Biochemist: The target is a four helix bundle protein from Bdellovibrionota: MKSTKVYSDCYQAAIQIFHRTKSFPKALRPTLGRKIEEASLNCLLSVRKAGVTKASVRLRHLYSASESLDEIRTLIQFSRDMQALNVAGFSEITTLTKEIGKEIGGFIRFERKNAHPES

The starting minibinder is: MLEELFKELLSIDADSPVSSAIEIMQRLADEIESIDDPDERYKYARMFFEAVMQVGGKYEGDEENRLLVSPDEDDYIYVYGPNNKVLVKFKV

A model of the two together, with the target as the first chain:
């Protein structure tokens, strides 16, 4: 599964998020920082699971990845509003989450075409 | 024709540069995209997706020969090489 673009992008997004949360204010890192870090890892792991499972279970993992991505987007915006994330970090992560969103959405649509029962 | 191309693609040796697979993938993409029956086209698009994942797995960790495959929101399947350069794409 590491051979999908969405996995590669999720991996890069997680790296960037962890890099940026290291510089969060001390009061925010164990709360806001940790939540964003967890969401980024959940997204990555959900995408990996989608790649190694059967189609019927694969969609479940893709929906989980989509939900984690929405959480990342919300918390990144909040981190920017709290000034824990600078403009460069916000822009870089947002570019990645936009690409990941397109890829997850495309993956879900592609898998729905394969939603025939297994015989 | 398609079956032979899939066989050739899956036979790629990790000692060969990933660029050696590009022509095979392009020919597969052209053949699949020309299929009129949407169900048949989707069947072979699925086989293409799985085959490229298998081949990409042979180069795992080799950044200069990285091969990634992804469906996208526009109903295309994209194959990316090093530096995320699009090598092959076709609409499903």
């Amino acid at each position: 599964m590491k051979s999908t673009k969405v996995y590669s992008d999720c991996y890069q997004a997680a790296i960037q998020i962890f890099h940026r949360t290291k510089s969060f204010p001390k009061a925010l890192r164990p709360t806001l920082g940790r939540k964003i870090e967890e969401a980024s890892l959940n997204c990555l792991l959900s995408v990996r699971k989608a790649g190694v499972t059967k189609a019927s279970v694969r969609l479940r993992h893709l929906y989980s990845a989509s939900e984690s991505l929405d959480e990342i987007r919300t918390l990144i915006q909040f981190s920017r509003d709290m000034q824990a994330l600078n403009v460069a970090g916000f822009s870089e992560i947002t570019t990645l989450t936009k690409e990941i969103g397109k890829e997850i959405g495309g993956f879900i649509r592609f898998e729905r075409k394969n939603a025939h029962p297994e015989s | 024709m398609l079956e032979e191309l899939f066989k050739e693609l899956l036979s790629i040796d990790a000692d060969s540069p990933v660029s050696s697979a590009i022509e095979i993938m392009q020919r597969l993409a052209d053949e699949i995209e020309s299929i009129d029956d949407p169900d048949e086209r989707y069947k072979y698009a699925r086989m293409f997706f799985e085959a490229v994942m298998q081949v990409g797995g042979k180069y795992e960790g080799d950044e200069e020969n990285r091969l990634l495959v992804s469906p996208d929101e526009d109903d295309y399947i994209y194959v990316y090489g090093p530096n995320n350069k699009v090598l092959v794409k076709f609409k499903v």

Structural biologist: All the structures and outcomes we discuss come from a prediction model, so real binding may differ.

Biochemist: The first round mutates the binder with p.Arg46Asn/p.Leu68Ser/p.Val69His. What happens?

Structural biologist: It ranks far worse, and the binder can no longer be placed reliably. In the template, our running best design, Arg46 on helix 3 forms a salt bridge with target Glu111 and touches Phe110 and Asn114. Binder Leu68 and Val69, on strand 1, lie along target Ser3 to Lys5. Both patches change, so neither can be blamed alone.

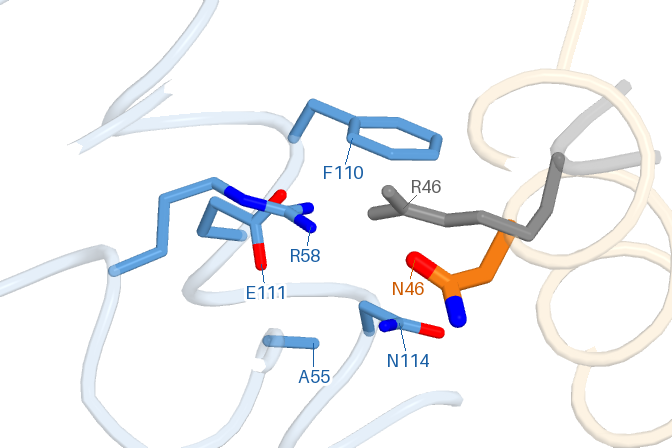
The p.Arg46Asn site near target Arg58, Phe110, Glu111 and Asn114, with the old side chain gray, the new one orange and target residues blue. Dashes in these pictures mark polar contacts in a single prediction; a bond that most other predictions lack is treated as absent in the text.

Biochemist: What about p.Arg66Ser, in a loop?

Structural biologist: The ranking hardly moves. Serine gives up arginine's hydrogen bond to target Ser8, which therefore seems dispensable.

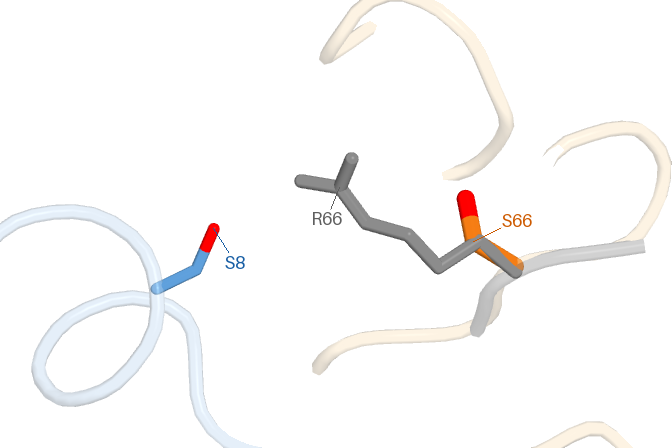
The p.Arg66Ser site with target Ser8.

Biochemist: And p.Tyr42Met/p.Met53His/p.Gly56His, all on helix 3?

Structural biologist: That ranks worse. Met42 still meets target Phe110, Lys113 and Asn114, but lacks the hydroxyl for tyrosine's hydrogen bonds to the target backbone. Both histidines touch target Ser3, while binder Glu50 loses its salt bridge to target Arg58. Any of these changes could contribute.

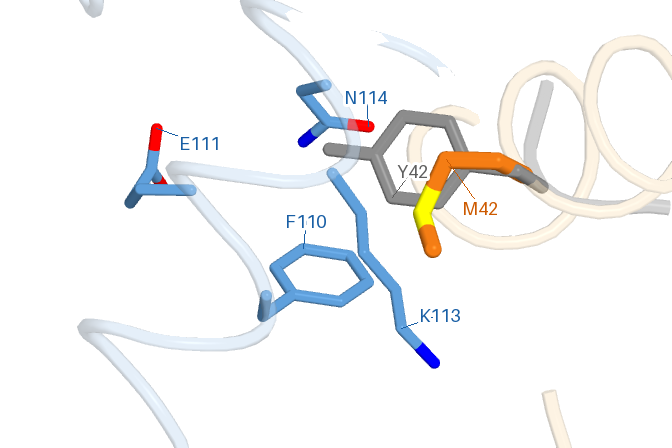
The p.Tyr42Met site with target Phe110, Lys113 and Asn114.

Biochemist: How does p.Arg46Gln/p.Glu60Lys/p.Ile77Phe fare?

Structural biologist: Worse than the template. Neutral Gln46 retains only the contact with target Phe110, and the charge reversal at loop position 60 removes a salt bridge to target Lys2. Phe77, on strand 2, touches target Phe110 as isoleucine did. Binder Tyr42 also loses its hydrogen bonds, so weaker polar pairing may be the cost.

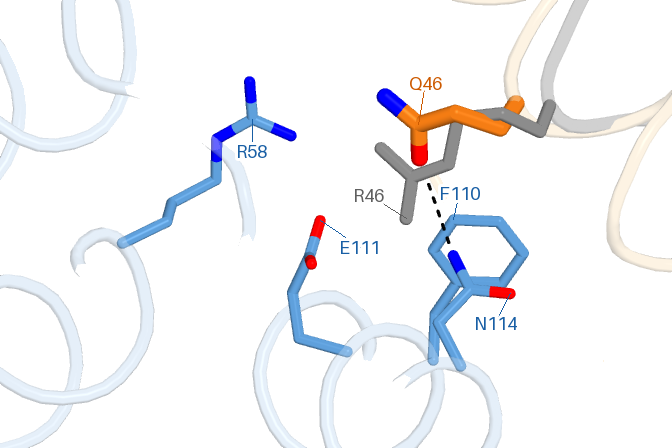
The p.Arg46Gln site with target Arg58, Phe110, Glu111 and Asn114.

Biochemist: Next comes p.Arg46Lys/p.Leu68Glu/p.Val69Ile.

Structural biologist: It ranks about level, so the template stays. Lys46 touches target Phe110 without bridging to Glu111, suggesting that bridge is not essential. Glu68 preserves leucine's contacts and adds a hydrogen bond to target Ser8. Ile69, beta-branched like valine, maintains the backbone pairing with target Ser3 and Lys5.

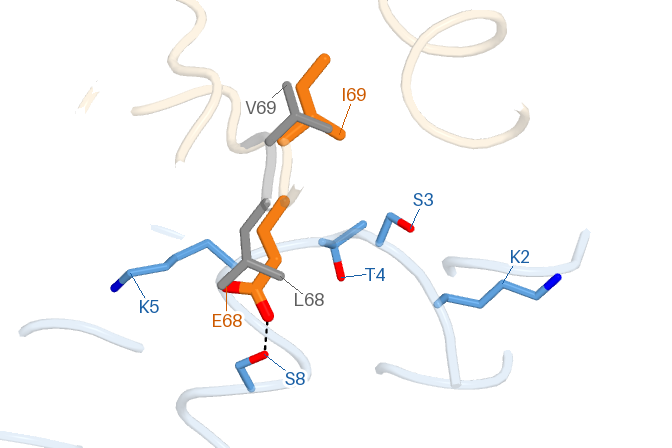
The p.Leu68Glu/p.Val69Ile sites with target Ser3, Thr4, Lys5 and Ser8.

Biochemist: What does p.Ala45Ile/p.Arg46Gly do?

Structural biologist: The design ranks far worse. Ile45 makes fuller contact with target Phe110 than alanine did, but Gly46 only grazes that ring and loses target Glu111 and Asn114. Glycine also tends to destabilize helices, making it a plausible cause, though isoleucine is untested alone.

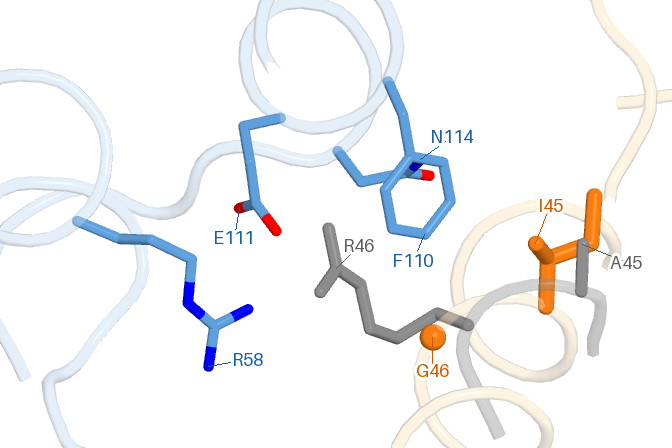
The p.Ala45Ile/p.Arg46Gly sites with target Phe110, Glu111 and Asn114.

Biochemist: And p.Leu68Asn/p.Glu73Gly?

Structural biologist: This pair ranks worse. Asn68 still lies along target Ser3 to Lys5, but binder Ser70 loses touch with that lysine. In the loop, Gly73 retains a backbone hydrogen bond to target Arg109 and loses contact with Lys102. Thinner packing or a floppier loop could be responsible.

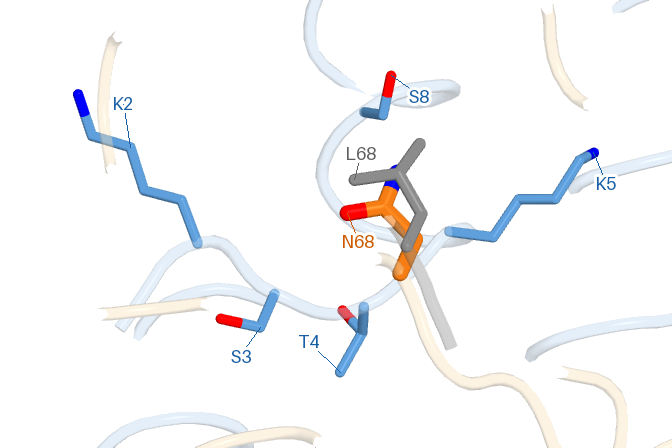
The p.Leu68Asn site with target Ser3, Thr4 and Lys5.

Biochemist: What about p.Val92Ala, at the binder's C-terminus?

Structural biologist: The ranking is essentially unchanged. Both side chains merely brush target Phe110 and Lys113, so there seems little to lose.

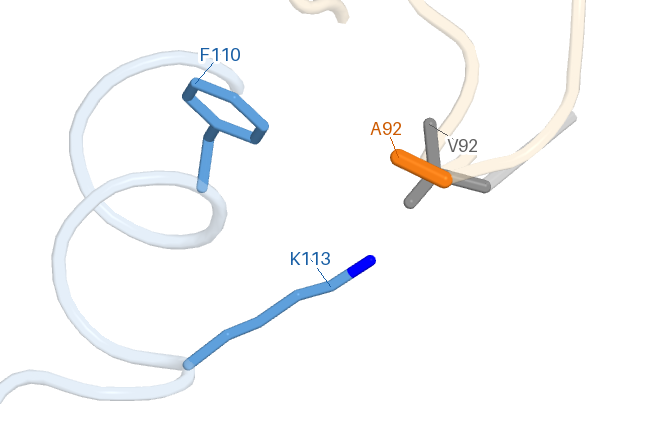
The p.Val92Ala site with target Phe110 and Lys113.

Biochemist: Then p.Leu67Val/p.Glu73Arg, both in loops?

Structural biologist: It ranks much like the template. Position 67 only skims target Ser3 either way. Arg73 retains the contact with target Lys102 and the backbone bond to Arg109, so charge here appears unimportant. Binder Tyr42 trades its bonds to the target backbone for one to Lys113.

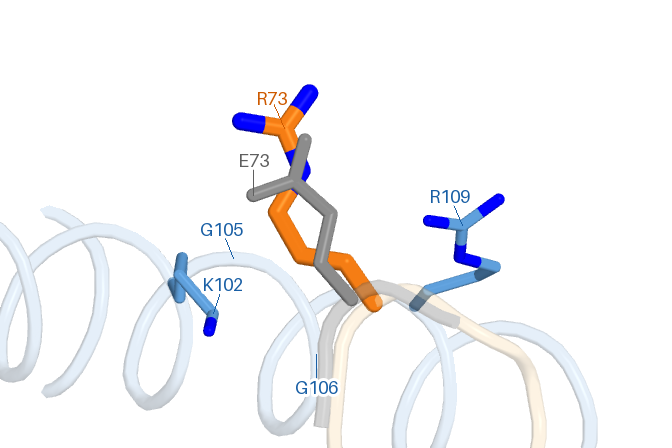
The p.Glu73Arg site with target Lys102, Gly105 and Arg109.

Biochemist: How about p.Asp75Gln, on strand 2?

Structural biologist: Again the rank holds steady. A salt bridge to target Arg109 becomes a simple contact, so this charge seems optional.

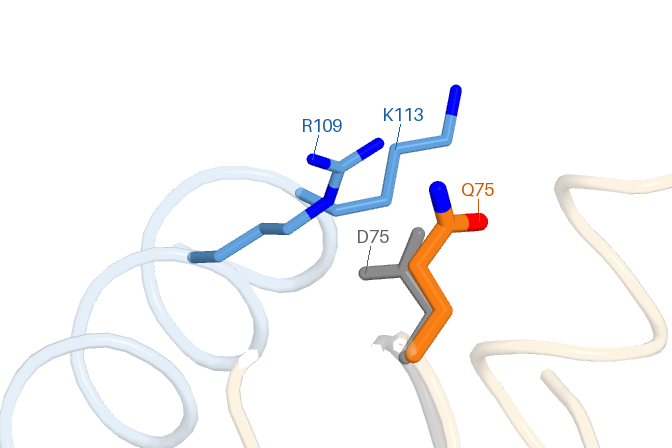
The p.Asp75Gln site with target Arg109 and Lys113.

Biochemist: What comes of p.Gly57Thr/p.Val92Glu?

Structural biologist: It ranks better and becomes the template. Where valine was marginal, Glu92 rests against target Phe110 and forms a salt bridge with Lys113. Thr57, on helix 3, preserves glycine's backbone bond to target Ser3, while binder Glu60 loses its bridge to target Lys2. An acid suits the basic patch around Lys113, but either mutation could supply the gain.

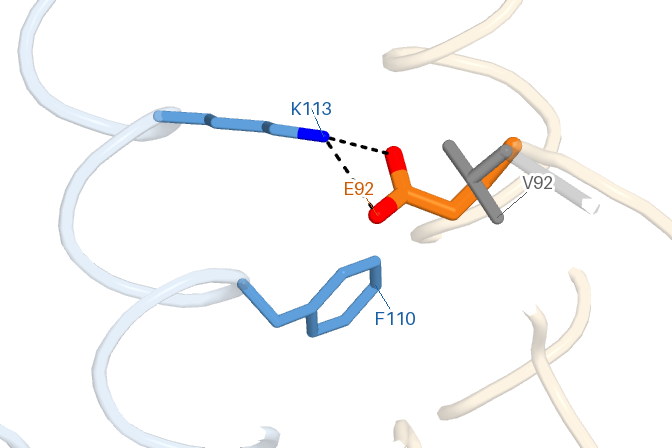
The p.Val92Glu site with target Phe110 and Lys113.

Biochemist: From there, p.Asp75Trp/p.Ile77Ala?

Structural biologist: That ranks far worse, with no dependable binding arrangement predicted. In this template Asp75 bridges target Arg109 and Lys113, and Ile77 touches target Phe110. Since glutamine was tolerated at 75, I suspect tryptophan's bulk or the lost hydrophobic contact at 77 more than the missing charge.

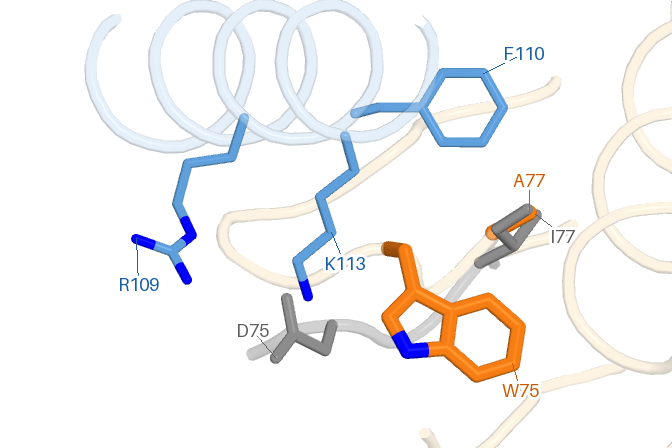
The p.Asp75Trp/p.Ile77Ala sites with target Arg109, Phe110 and Lys113.

Biochemist: And p.Pro71Ile/p.Glu92Ile?

Structural biologist: The two designs rank about equally, so the template stands. Ile71, on strand 1, covers target Phe107 and Phe110 as proline did. Ile92 still touches target Phe110 but cannot bridge to Lys113, which now bonds to binder Tyr42. That bridge therefore looks replaceable.

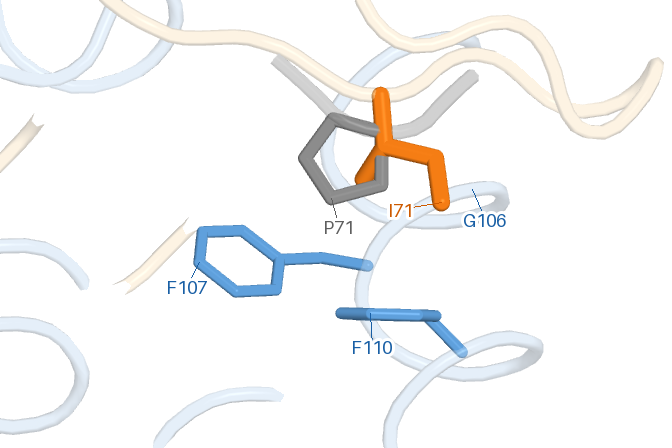
The p.Pro71Ile site with target Gly106, Phe107 and Phe110.

Biochemist: What about p.Gly56Thr/p.Val69Ser/p.Pro71Tyr?

Structural biologist: Far worse is how it ranks. Tyr71 touches target Gly106 and Phe110 but leaves Phe107, perhaps because the ring is too large. Ser69 preserves the backbone pairing, though serine favors strands less than valine. Thr56 gains a backbone bond to target Ser3, while binder Met53 and Thr57 lose theirs. These effects cannot be separated.

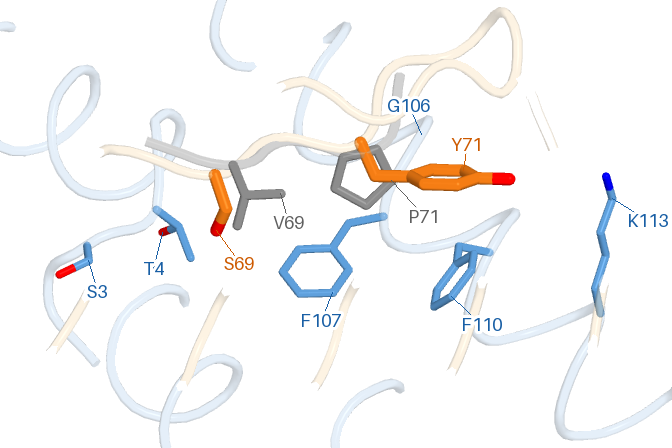
The p.Val69Ser/p.Pro71Tyr sites with target Ser3, Thr4, Gly106, Phe107 and Phe110.

Biochemist: And p.Phe49Val, on helix 3?

Structural biologist: This ranks better and is carried forward. Phenylalanine touched target Phe107 and Phe110, whereas valine touches only Phe110, which binder Ala45 now meets too. The mutation stands alone, so it earns the credit. My inference is that a smaller side chain lets the helix settle more comfortably against the target's rings.

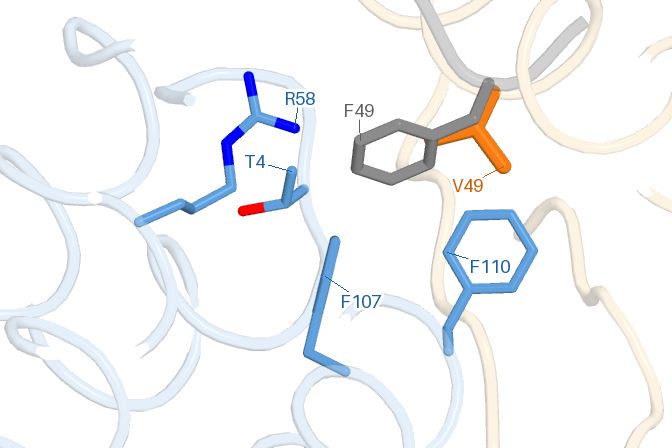
The p.Phe49Val site with target Phe107 and Phe110.

Biochemist: What happens with p.Pro38Glu/p.Thr57Glu/p.Asp75Gly?

Structural biologist: It ranks better, giving a new template. Position 38, on helix 3, makes no lasting target contact before or after, and Glu57 preserves the backbone bond to target Ser3. Gly75 gives up the bridges to target Arg109 and Lys113, but binder Glu92 now pairs with both. The contacts do not clearly explain the gain or single out a mutation.

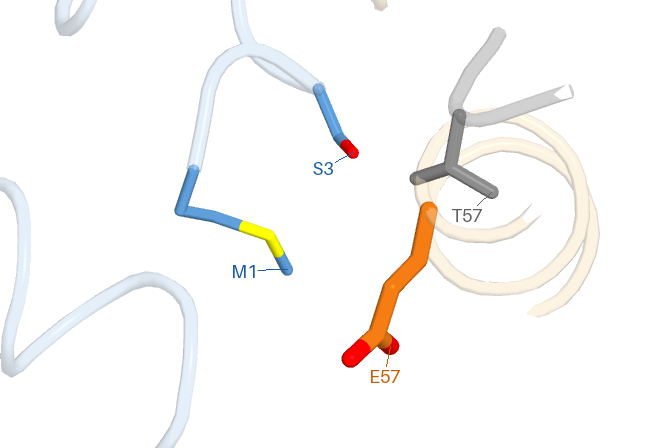
The p.Thr57Glu site with target Met1 and Ser3.

Biochemist: And p.Phe6Leu/p.Arg46Ser/p.Val49Tyr?

Structural biologist: The result ranks far worse. Position 6, on helix 1, stays out of the interface. Ser46 loses arginine's salt bridge to target Glu111 and hydrogen bond to Asn114. Tyr49 reaches target Thr4, Phe107 and Phe110, but binder Tyr42 loses its backbone bonds and its contact with target Phe110. A short residue at 46 and renewed bulk at 49 are both plausible causes.

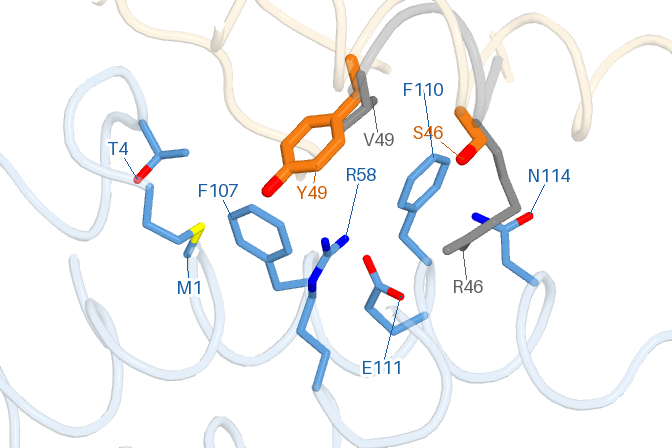
The p.Arg46Ser/p.Val49Tyr sites with target Thr4, Phe107, Phe110, Glu111 and Asn114.

Biochemist: Which design comes out on top?

Structural biologist: The one differing from the start by p.Pro38Glu/p.Phe49Val/p.Gly57Glu/p.Asp75Gly/p.Val92Glu. It ranks far better than the starting design, with a confidently predicted interface. Its sequence is: MLEELFKELLSIDADSPVSSAIEIMQRLADEIESIDDEDERYKYARMFVEAVMQVGEKYEGDEENRLLVSPDEDGYIYVYGPNNKVLVKFKE

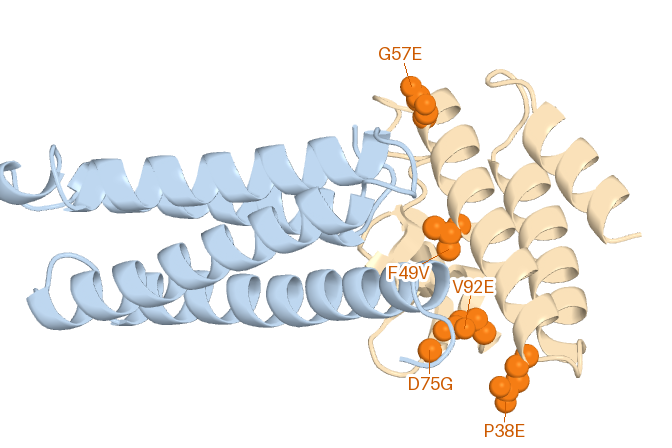
The whole final complex, with the target pale blue, the binder pale orange and side chains that differ from the start as orange spheres.

Biochemist: So what does this target want from a binder?

Structural biologist: The predictions favor covering two patches. The first centers on target Phe110, surrounded by binder Tyr42, Arg46, Val49, Pro71, Ile77 and Glu92. They favor compact hydrophobic residues at 49 and 71, retaining isoleucine at 77, and a tyrosine at 42 that can hydrogen bond. Position 46 seems to need a long, positive side chain, since only lysine replaced arginine without a drop. Glu92 complements target Arg109 and Lys113, although isoleucine was tolerated, and binder Glu50 pairs with target Arg58.

The second patch is target Ser3 to Lys5. There the predictions favor valine or isoleucine at binder position 69 for backbone pairing, beside leucine or glutamate at 68. The binder's side-chain bonds from 66 and 75 look optional.

They disfavor short or neutral residues at 46, aromatic bulk at 49, 71 or 75, and alanine at 77. Apart from phenylalanine versus valine at 49, those warnings come from combined mutations and remain tentative.